Engineer: The target is polynucleotide kinase from Hymenobacter: MVILLDLDGVLITTPHWRAVENEPDGFFKFDARATANLATILAETNAALVLTTSHRINHSLAEWAAFFQIRGLAPAAISKVNDRTTLPPAGSRADEVAAWVAAHGTLANYVVLDDDLSLHGLPPAIKSRCVITKPLLGLDADATQQALHILRSYPALPIL

The starting minibinder is: MTEEELRRALNFLADWYERMGLDLNSPEFRRDLREIAEKYVELFPDGDHRRLRRIARTWRPPRR

Co-folded model of the target and the binder:
């Protein structure tokens, strides 16, 4: 099971006009409720994380593992959506997700957690696995239940 | 100020519901308004918590 994870608008829910506090490790503090919800998903699914966040370019996977551990998160594995080392273009999130799905296949049991409304433009097979988070609430109870439903329904999806 | 920020945040949620084609008269929307107010209560422990909660409880969409 795989979670394609963004941070801004998902775990980092501070309004853009307010400064985001940092943890002592120097990276942003996550919203406490959203973090507890991700911890629940990880505990119930043993999912790996695939980082889609633009912040992914600034840190190694070992640094990401430490960031998550300090925040009480224990994913089975961590990887990045692609190997970019430069900031992705604005509006490119849907393309990055689609490229990952093409490369890692329709056989992967995955969910996308992101606030980017451009994901509405993805093909239905991918869009049906996207959870678009609400402003300021991020990974709330509704988004958590949608993510668990998506991850637990594979491969038993009915033909429609 | 804090109250003005809260009203802006509630308007953002309403805009999201509309862009997603979701019902602003739903109990889910009313719950979400309350949850945003509770985040503001947590952010401003010295603020007027009763007033912040009232702003969310009485929020109404503008006429179309």
């Amino acid at each position: 099971m795989v979670i394609l994870l963004d941070l801004d608008g998902v775990l980092i829910t501070t309004p853009h006009w307010r400064a985001v506090e940092n943890e002592p490790d120097g990276f942003f503090k996550f919203d406490a409720r959203a973090t507890a919800n991700l911890a629940t998903i990880l505990a119930e699914t043993n999912a790996a994380l695939v980082l889609t966040t633009s912040h992914r370019i600034n840190h190694s996977l070992a640094e990401w593992a430490a960031f998550f551990q300090i925040r009480g998160l224990a994913p089975a594995a961590i990887s990045k959506v692609n190997d970019r080392t430069t900031l992705p273009p604005a509006g490119s999130r849907a393309d990055e997700v689609a490229a990952w799905v093409a490369a890692h296949g329709t056989l992967a049991n995955y969910v996308v957690l992101d606030d980017d409304l451009s994901l509405h433009g993805l093909p239905p097979a991918i869009k049906s696995r996207c959870v678009i988070t609400k402003p300021l609430l991020g990974l709330d109870a509704d988004a958590t239940q949608q993510a668990l439903h998506i991850l637990r329904s594979y491969p038993a999806l009915p033909i429609l | 100020m804090t109250e003005e920020e809260l009203r802006r945040a509630l308007n953002f949620l309403a805009d999201w519901y509309e862009r997603m084609g979701l019902d602003l008269n739903s109990p889910e929307f009313r719950r979400d308004l309350r949850e945003i107010a509770e985040k503001y209560v947590e952010l401003f422990p010295d603020g007027d918590h009763r007033r912040l909660r009232r702003i969310a409880r009485t929020w109404r969409p503008p006429r179309r």

Analyst: All structures and binding effects discussed here are computed predictions, not measurements.

Engineer: The first design puts aspartate in place of the binder's Glu35, in helix 2. Better, worse or a tie?

Analyst: A predicted tie, so the start remains the running best. Glutamate forms a salt bridge with target Arg33, while the shorter aspartate only grazes target Arg33 and Leu137. That bridge seems dispensable.

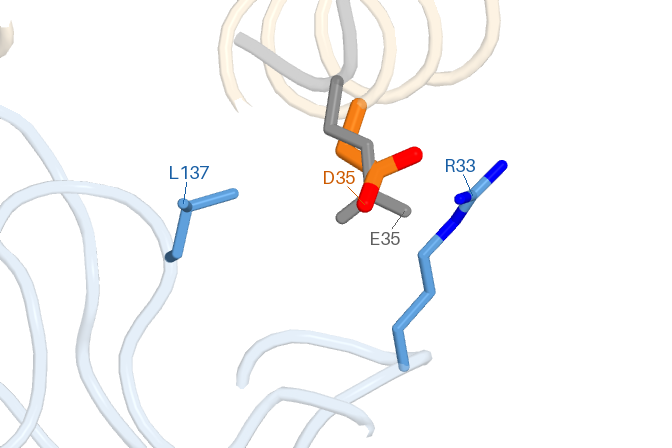
Aspartate (orange) in place of binder Glu35 (gray), with target Arg33 and Leu137 (blue). Dashes in these pictures mark polar contacts in a single prediction; the discussion ignores those that don't recur across predictions.

Engineer: With arginine in place of Lys39, also in helix 2, how does the binder compare?

Analyst: It is predicted to bind better and becomes the running best. Arginine keeps lysine's salt bridge to target Asp31. It gives up a hydrogen bond to target Thr13 and packing against target Leu136, but bonds to that leucine's backbone and rests against target Arg33 and Leu137. Binder Glu42 also pairs with target Arg33. The broader charged tip may make enough contacts to offset the positive charge nearby.

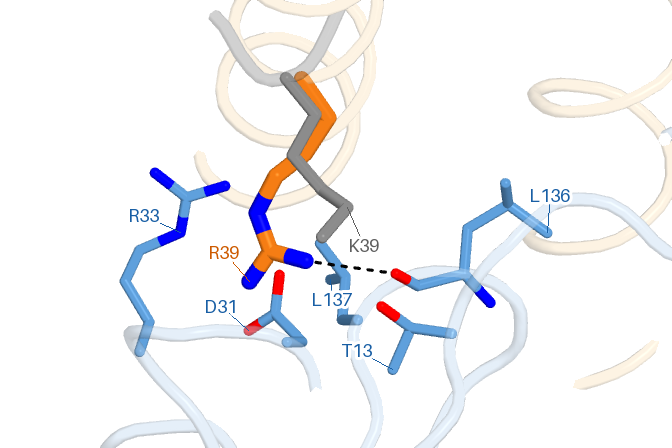
Arginine in place of binder Lys39, with target Thr13, Asp31, Arg33, Leu136 and Leu137.

Engineer: Does binding rise with phenylalanine in place of the binder's Arg19, in helix 1?

Analyst: Yes, predicted binding rises, and the edit is kept. Arginine lies against target Leu117, whereas phenylalanine covers both target Leu117 and His120. This patch probably prefers a nonpolar partner.

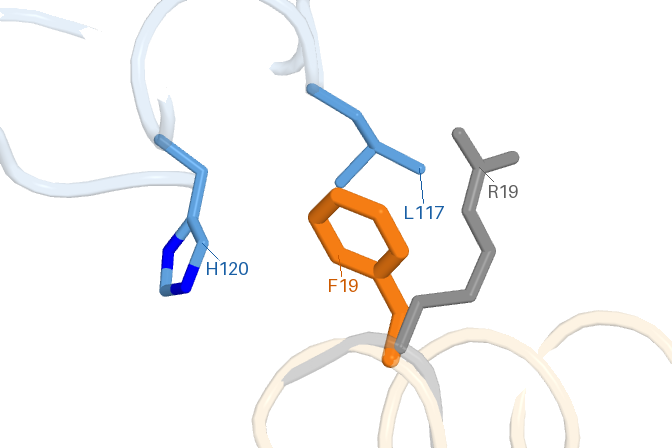
Phenylalanine in place of binder Arg19, with target Leu117 and His120.

Engineer: Gain, loss or no change from proline in place of Met1, in the binder's opening loop?

Analyst: No predicted change, so methionine stays. Neither residue makes lasting contact with the target.

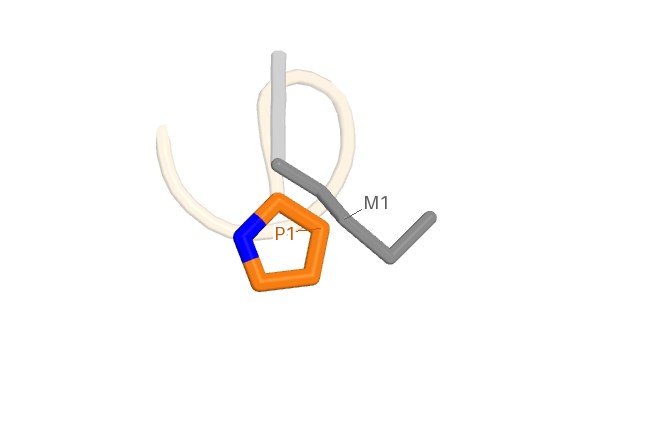
Proline in place of binder Met1, with no target residue close enough to draw.

Engineer: Does alanine in place of the binder's Phe12, in helix 1, strengthen or weaken binding?

Analyst: Neither; predicted binding is about the same, and the running best stands. Phenylalanine touches target Trp17 and Pro135, and alanine keeps only the proline contact, so the ring appears to add little.

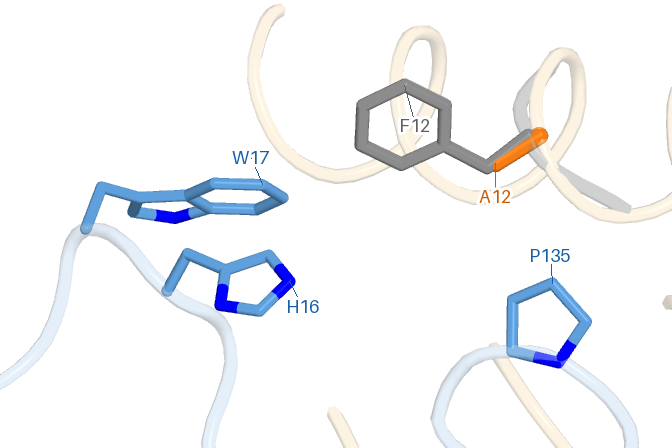
Alanine in place of binder Phe12, with target His16, Trp17 and Pro135.

Engineer: Can a design with tyrosine in place of the binder's Ala9, in helix 1, out-bind the running best?

Analyst: No, it ties in the prediction and is set aside. Alanine meets target Leu136, and tyrosine adds target Pro15, Trp17 and Pro135. The extra contact brings no evident benefit.

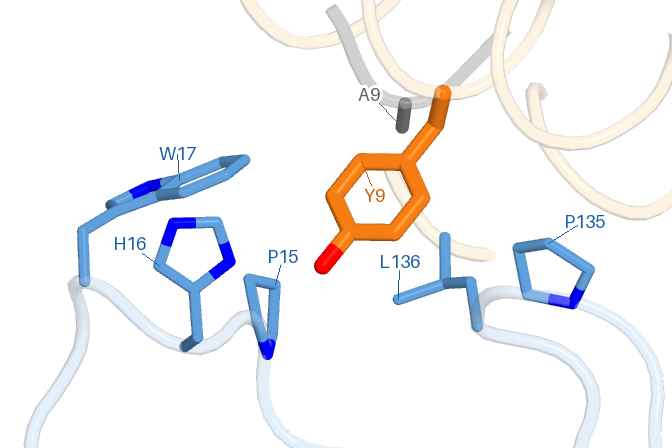
Tyrosine in place of binder Ala9, with target Pro15, His16, Trp17, Pro135 and Leu136.

Engineer: Next the binder takes proline in place of Met1, alanine in place of Phe12 and tryptophan in place of Leu43, in helix 2. Better, worse or a tie?

Analyst: Better, as modelled, and all three carry forward. Leucine has no stable target contact, but the larger tryptophan reaches target Pro15 and Arg18, and binder Tyr40 settles against target Trp17. Binder Pro1 stays off the interface, and binder Ala12 retains target Pro135. Those two edits tie individually, which points to the tryptophan, though it is not tested alone.

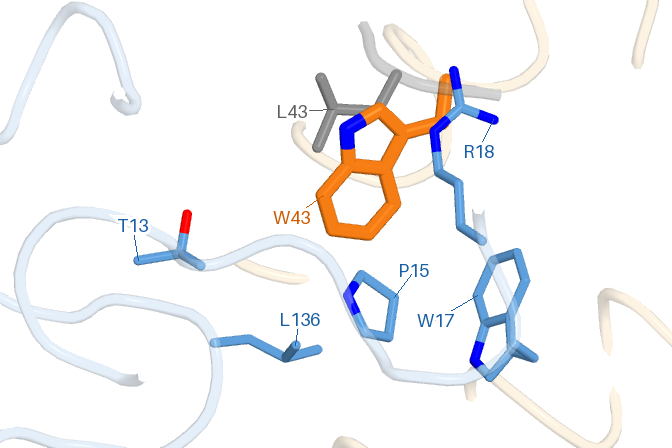
Tryptophan in place of binder Leu43, with target Thr13, Pro15, Trp17, Arg18 and Leu136.

Engineer: How does the binder compare with arginine in place of Phe19, aspartate in place of Arg39 and aspartate in place of the loop residue Phe44?

Analyst: It is predicted to bind far worse and is dropped. Binder Arg19 still meets target Leu117 but trades packing against target His120 for a backbone hydrogen bond. Binder Asp39 loses the bridge to target Asp31, and binder Asp44 loses contact with target Trp17. This design cannot apportion the damage.

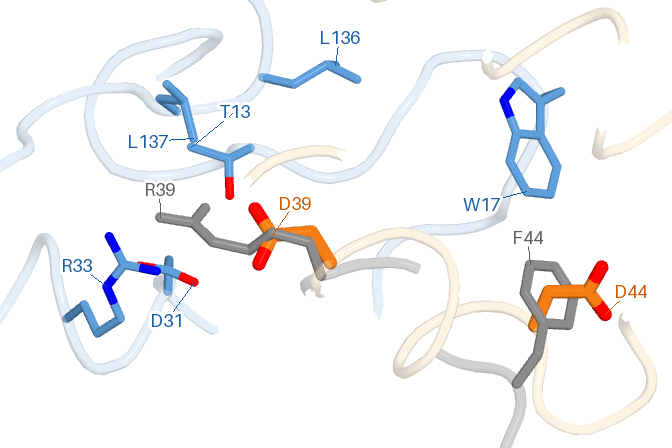
Aspartates in place of binder Arg39 and Phe44, with target residues including Trp17, Asp31 and Arg33.

Engineer: Does binding rise with only aspartate in place of the binder's Arg39?

Analyst: No, predicted binding falls, so arginine stays. Aspartate finds a hydrogen bond to target Trp17 and a salt bridge to target Arg18, but forfeits arginine's contacts, including target Asp31 and the Leu136 backbone. A long, positive side chain probably suits that acidic neighbour better.

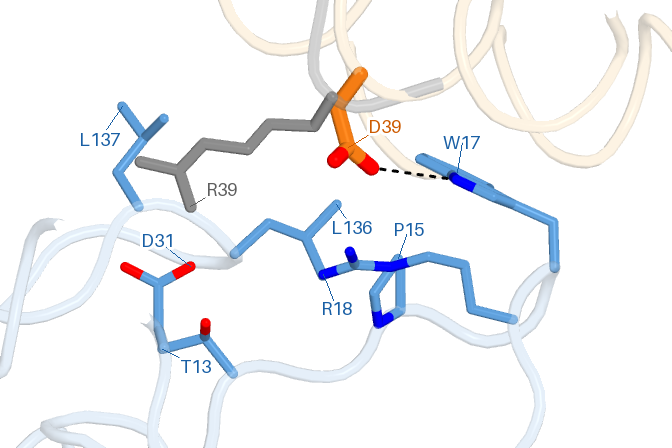
Aspartate in place of binder Arg39, with target residues including Trp17, Arg18, Asp31 and Leu136.

Engineer: Gain, loss or no change when the binder has isoleucine in place of Leu13, in helix 1, plus lysine in place of Arg31 and glutamate in place of Asp32, in helix 2?

Analyst: A large predicted loss, so none is kept. Binder Lys31 loses arginine's salt bridge to target Asp142. Binder Glu32 still pairs with target Lys134, and binder Ile13 keeps that lysine while adding target Leu137. The missing bridge is a plausible cause, but none of these conservative edits is isolated.

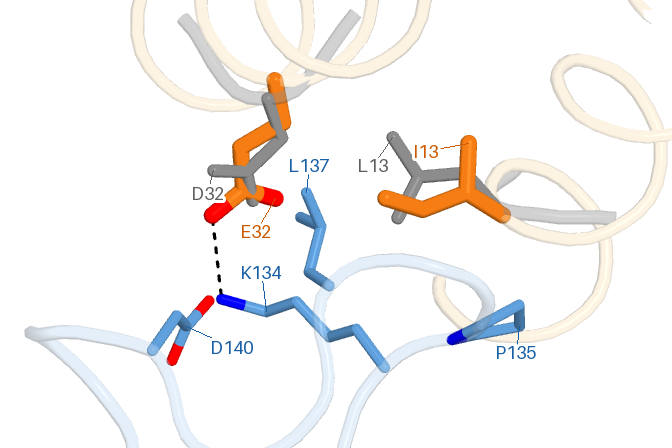
Glutamate in place of binder Asp32 and isoleucine in place of binder Leu13, with target Lys134, Pro135, Leu137 and Asp140.

Engineer: Now the binder has leucine in place of Ala9, methionine in place of Glu42, in helix 2, and arginine in place of Trp43. Stronger or weaker?

Analyst: Predicted to be weaker, so the running best holds. Alanine only brushes target Leu136, while leucine lies against it and target Trp17. However, methionine loses the bridge to target Arg33, and arginine abandons target Pro15 and Arg18. Binder Arg39 also loses its backbone bond to target Leu136.

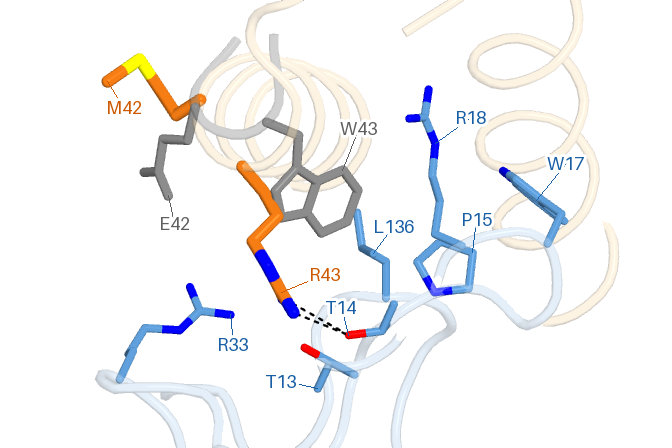
Arginine in place of binder Trp43 and methionine in place of binder Glu42, with target residues including Pro15, Arg18 and Arg33.

Engineer: Can leucine in place of the binder's Ala9, by itself, beat the running best?

Analyst: No, it is a computed tie and is not kept. Leucine reaches target Pro15 and Trp17, while binder Tyr40 and Phe44 lose that tryptophan, perhaps an even trade. The previous loss therefore probably involves binder position 42, 43 or both.

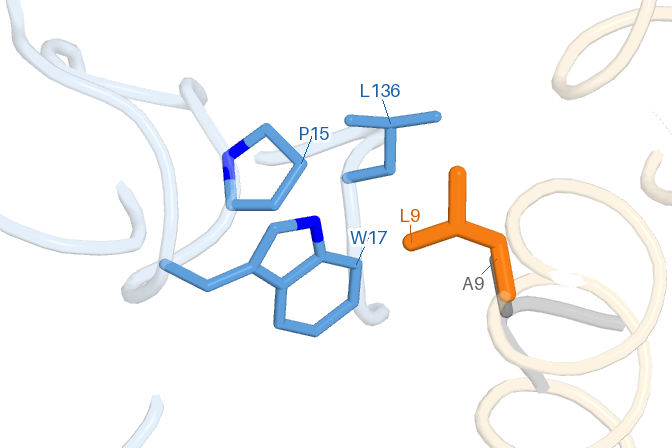
Leucine in place of binder Ala9, with target Pro15, Trp17 and Leu136.

Engineer: Is leucine in place of the binder's Phe19 better, worse or a tie?

Analyst: A predicted tie, and phenylalanine stays. Leucine also covers target Leu117 and His120, adding a backbone hydrogen bond with the latter. Nonpolar bulk seems sufficient without an aromatic ring.

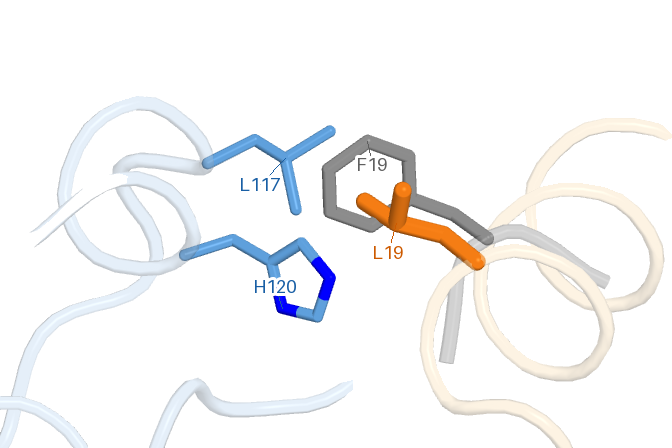
Leucine in place of binder Phe19, with target Leu117 and His120.

Engineer: How does the binder compare with lysine in place of Glu35?

Analyst: It is expected to bind comparably, so the edit is left out. In the running best, glutamate rests against target Leu137, which lysine hardly reaches. Charge seems to matter little here.

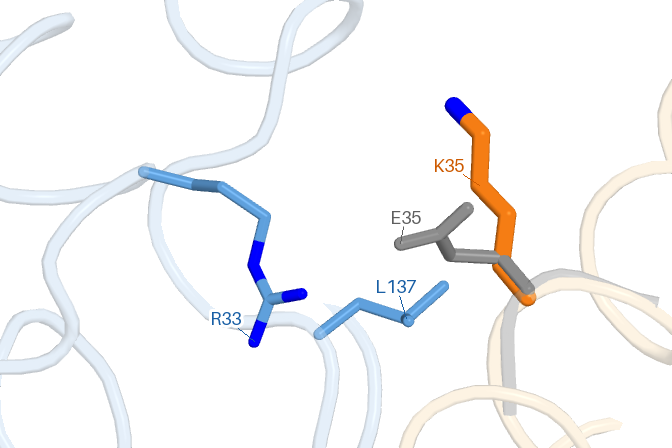
Lysine in place of binder Glu35, with target Arg33 and Leu137.

Engineer: Does binding rise with aspartate in place of the binder's Glu35, now that other positions have changed?

Analyst: No, predicted binding stays flat, and glutamate remains. The shorter side chain mostly withdraws from target Leu137 at no apparent cost.

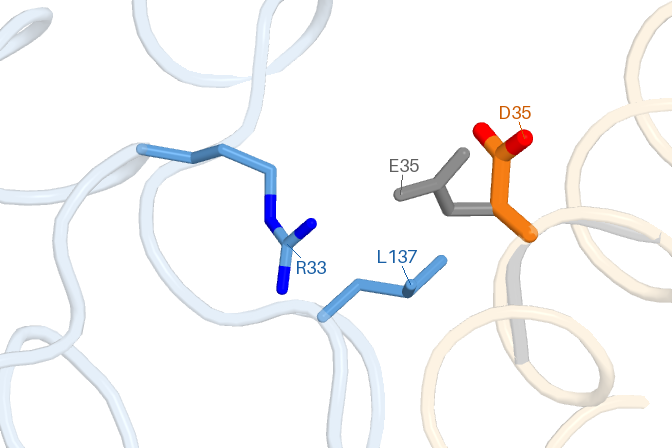
Aspartate in place of binder Glu35, with target Arg33 and Leu137.

Engineer: Gain, loss or no change for a binder with tyrosine in place of Phe19, tyrosine in place of Asp32 and isoleucine in place of Phe44?

Analyst: A large computed loss, and the design is discarded. Binder Tyr19 keeps target Leu117 but loses target His120. Binder Tyr32 still touches target Lys134 and Leu137 without the salt bridge, and binder Ile44 leaves target Trp17. Any of these could contribute.

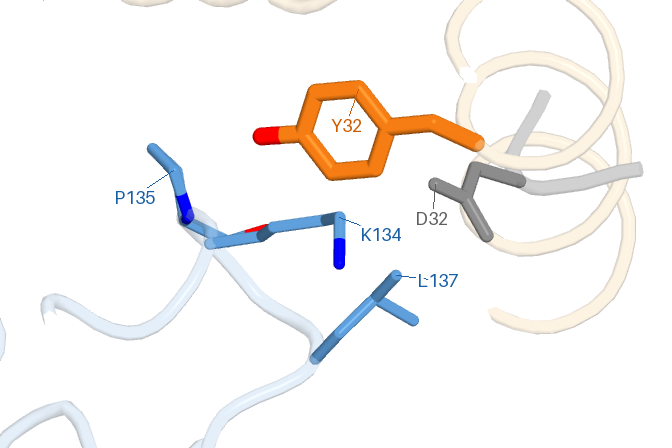
Tyrosine in place of binder Asp32, with target Lys134, Pro135 and Leu137.

Engineer: Is binding stronger or weaker with aspartate in place of Glu5 and alanine in place of Met20, in the binder's helix 1, plus tryptophan in place of its Arg39?

Analyst: Predicted to be far weaker, so none carries forward. Aspartate still touches target Trp17 but loses the hydrogen bond, and alanine falls short of target His120. Tryptophan lies against target Thr13, Arg33, Leu136 and Leu137, without arginine's salt bridge or backbone bond. The individual effects remain unresolved.

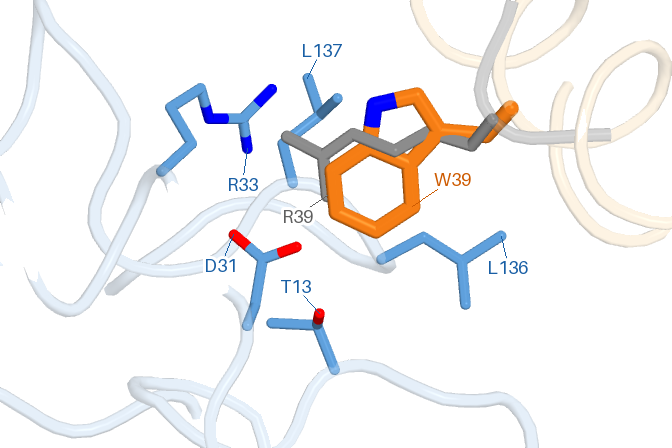
Tryptophan in place of binder Arg39, with target Thr13, Asp31, Arg33, Leu136 and Leu137.

Engineer: Which design is best overall?

Analyst: The one carrying Pro1, Ala12, Phe19, Arg39 and Trp43. It is predicted to bind far better than the start, with a confidently modelled interface: PTEEELRRALNALADWYEFMGLDLNSPEFRRDLREIAERYVEWFPDGDHRRLRRIARTWRPPRR

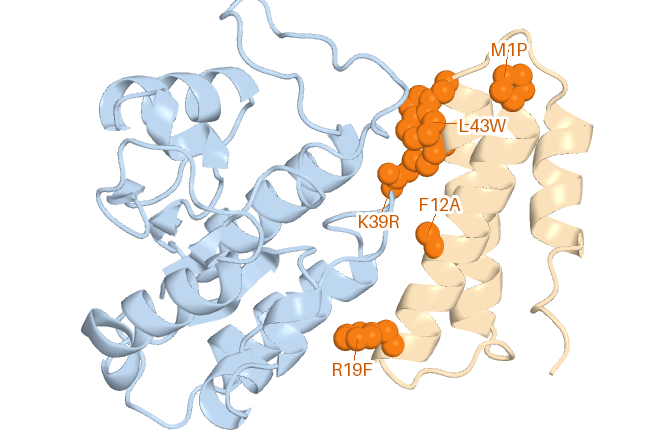
The final complex, with the target pale blue, the binder pale orange and side chains that differ from the start as orange spheres.

Engineer: What does this target want from a binder?

Analyst: The predictions most clearly favor arginine at binder position 39, reaching target Asp31 and the Leu136 backbone, and phenylalanine or leucine at 19, covering target Leu117 and His120. They probably also favor tryptophan at 43, against target Pro15 and Arg18.

Combined edits suggest, less firmly, preserving the salt bridges from binder Arg31, Asp32 and Glu42 to target Asp142, Lys134 and Arg33, respectively. The same goes for binder Glu5 and Phe44 at target Trp17, and binder Met20 at target His120. Binder Trp16 lies along target Thr133 to Pro135, but its importance is untested.

Binder positions 1, 9, 12 and 35 tolerate the edits tried. The predictions favor avoiding aspartate at 39 and arginine at 19, and being wary of disturbing several established contacts at once, even with chemically similar residues.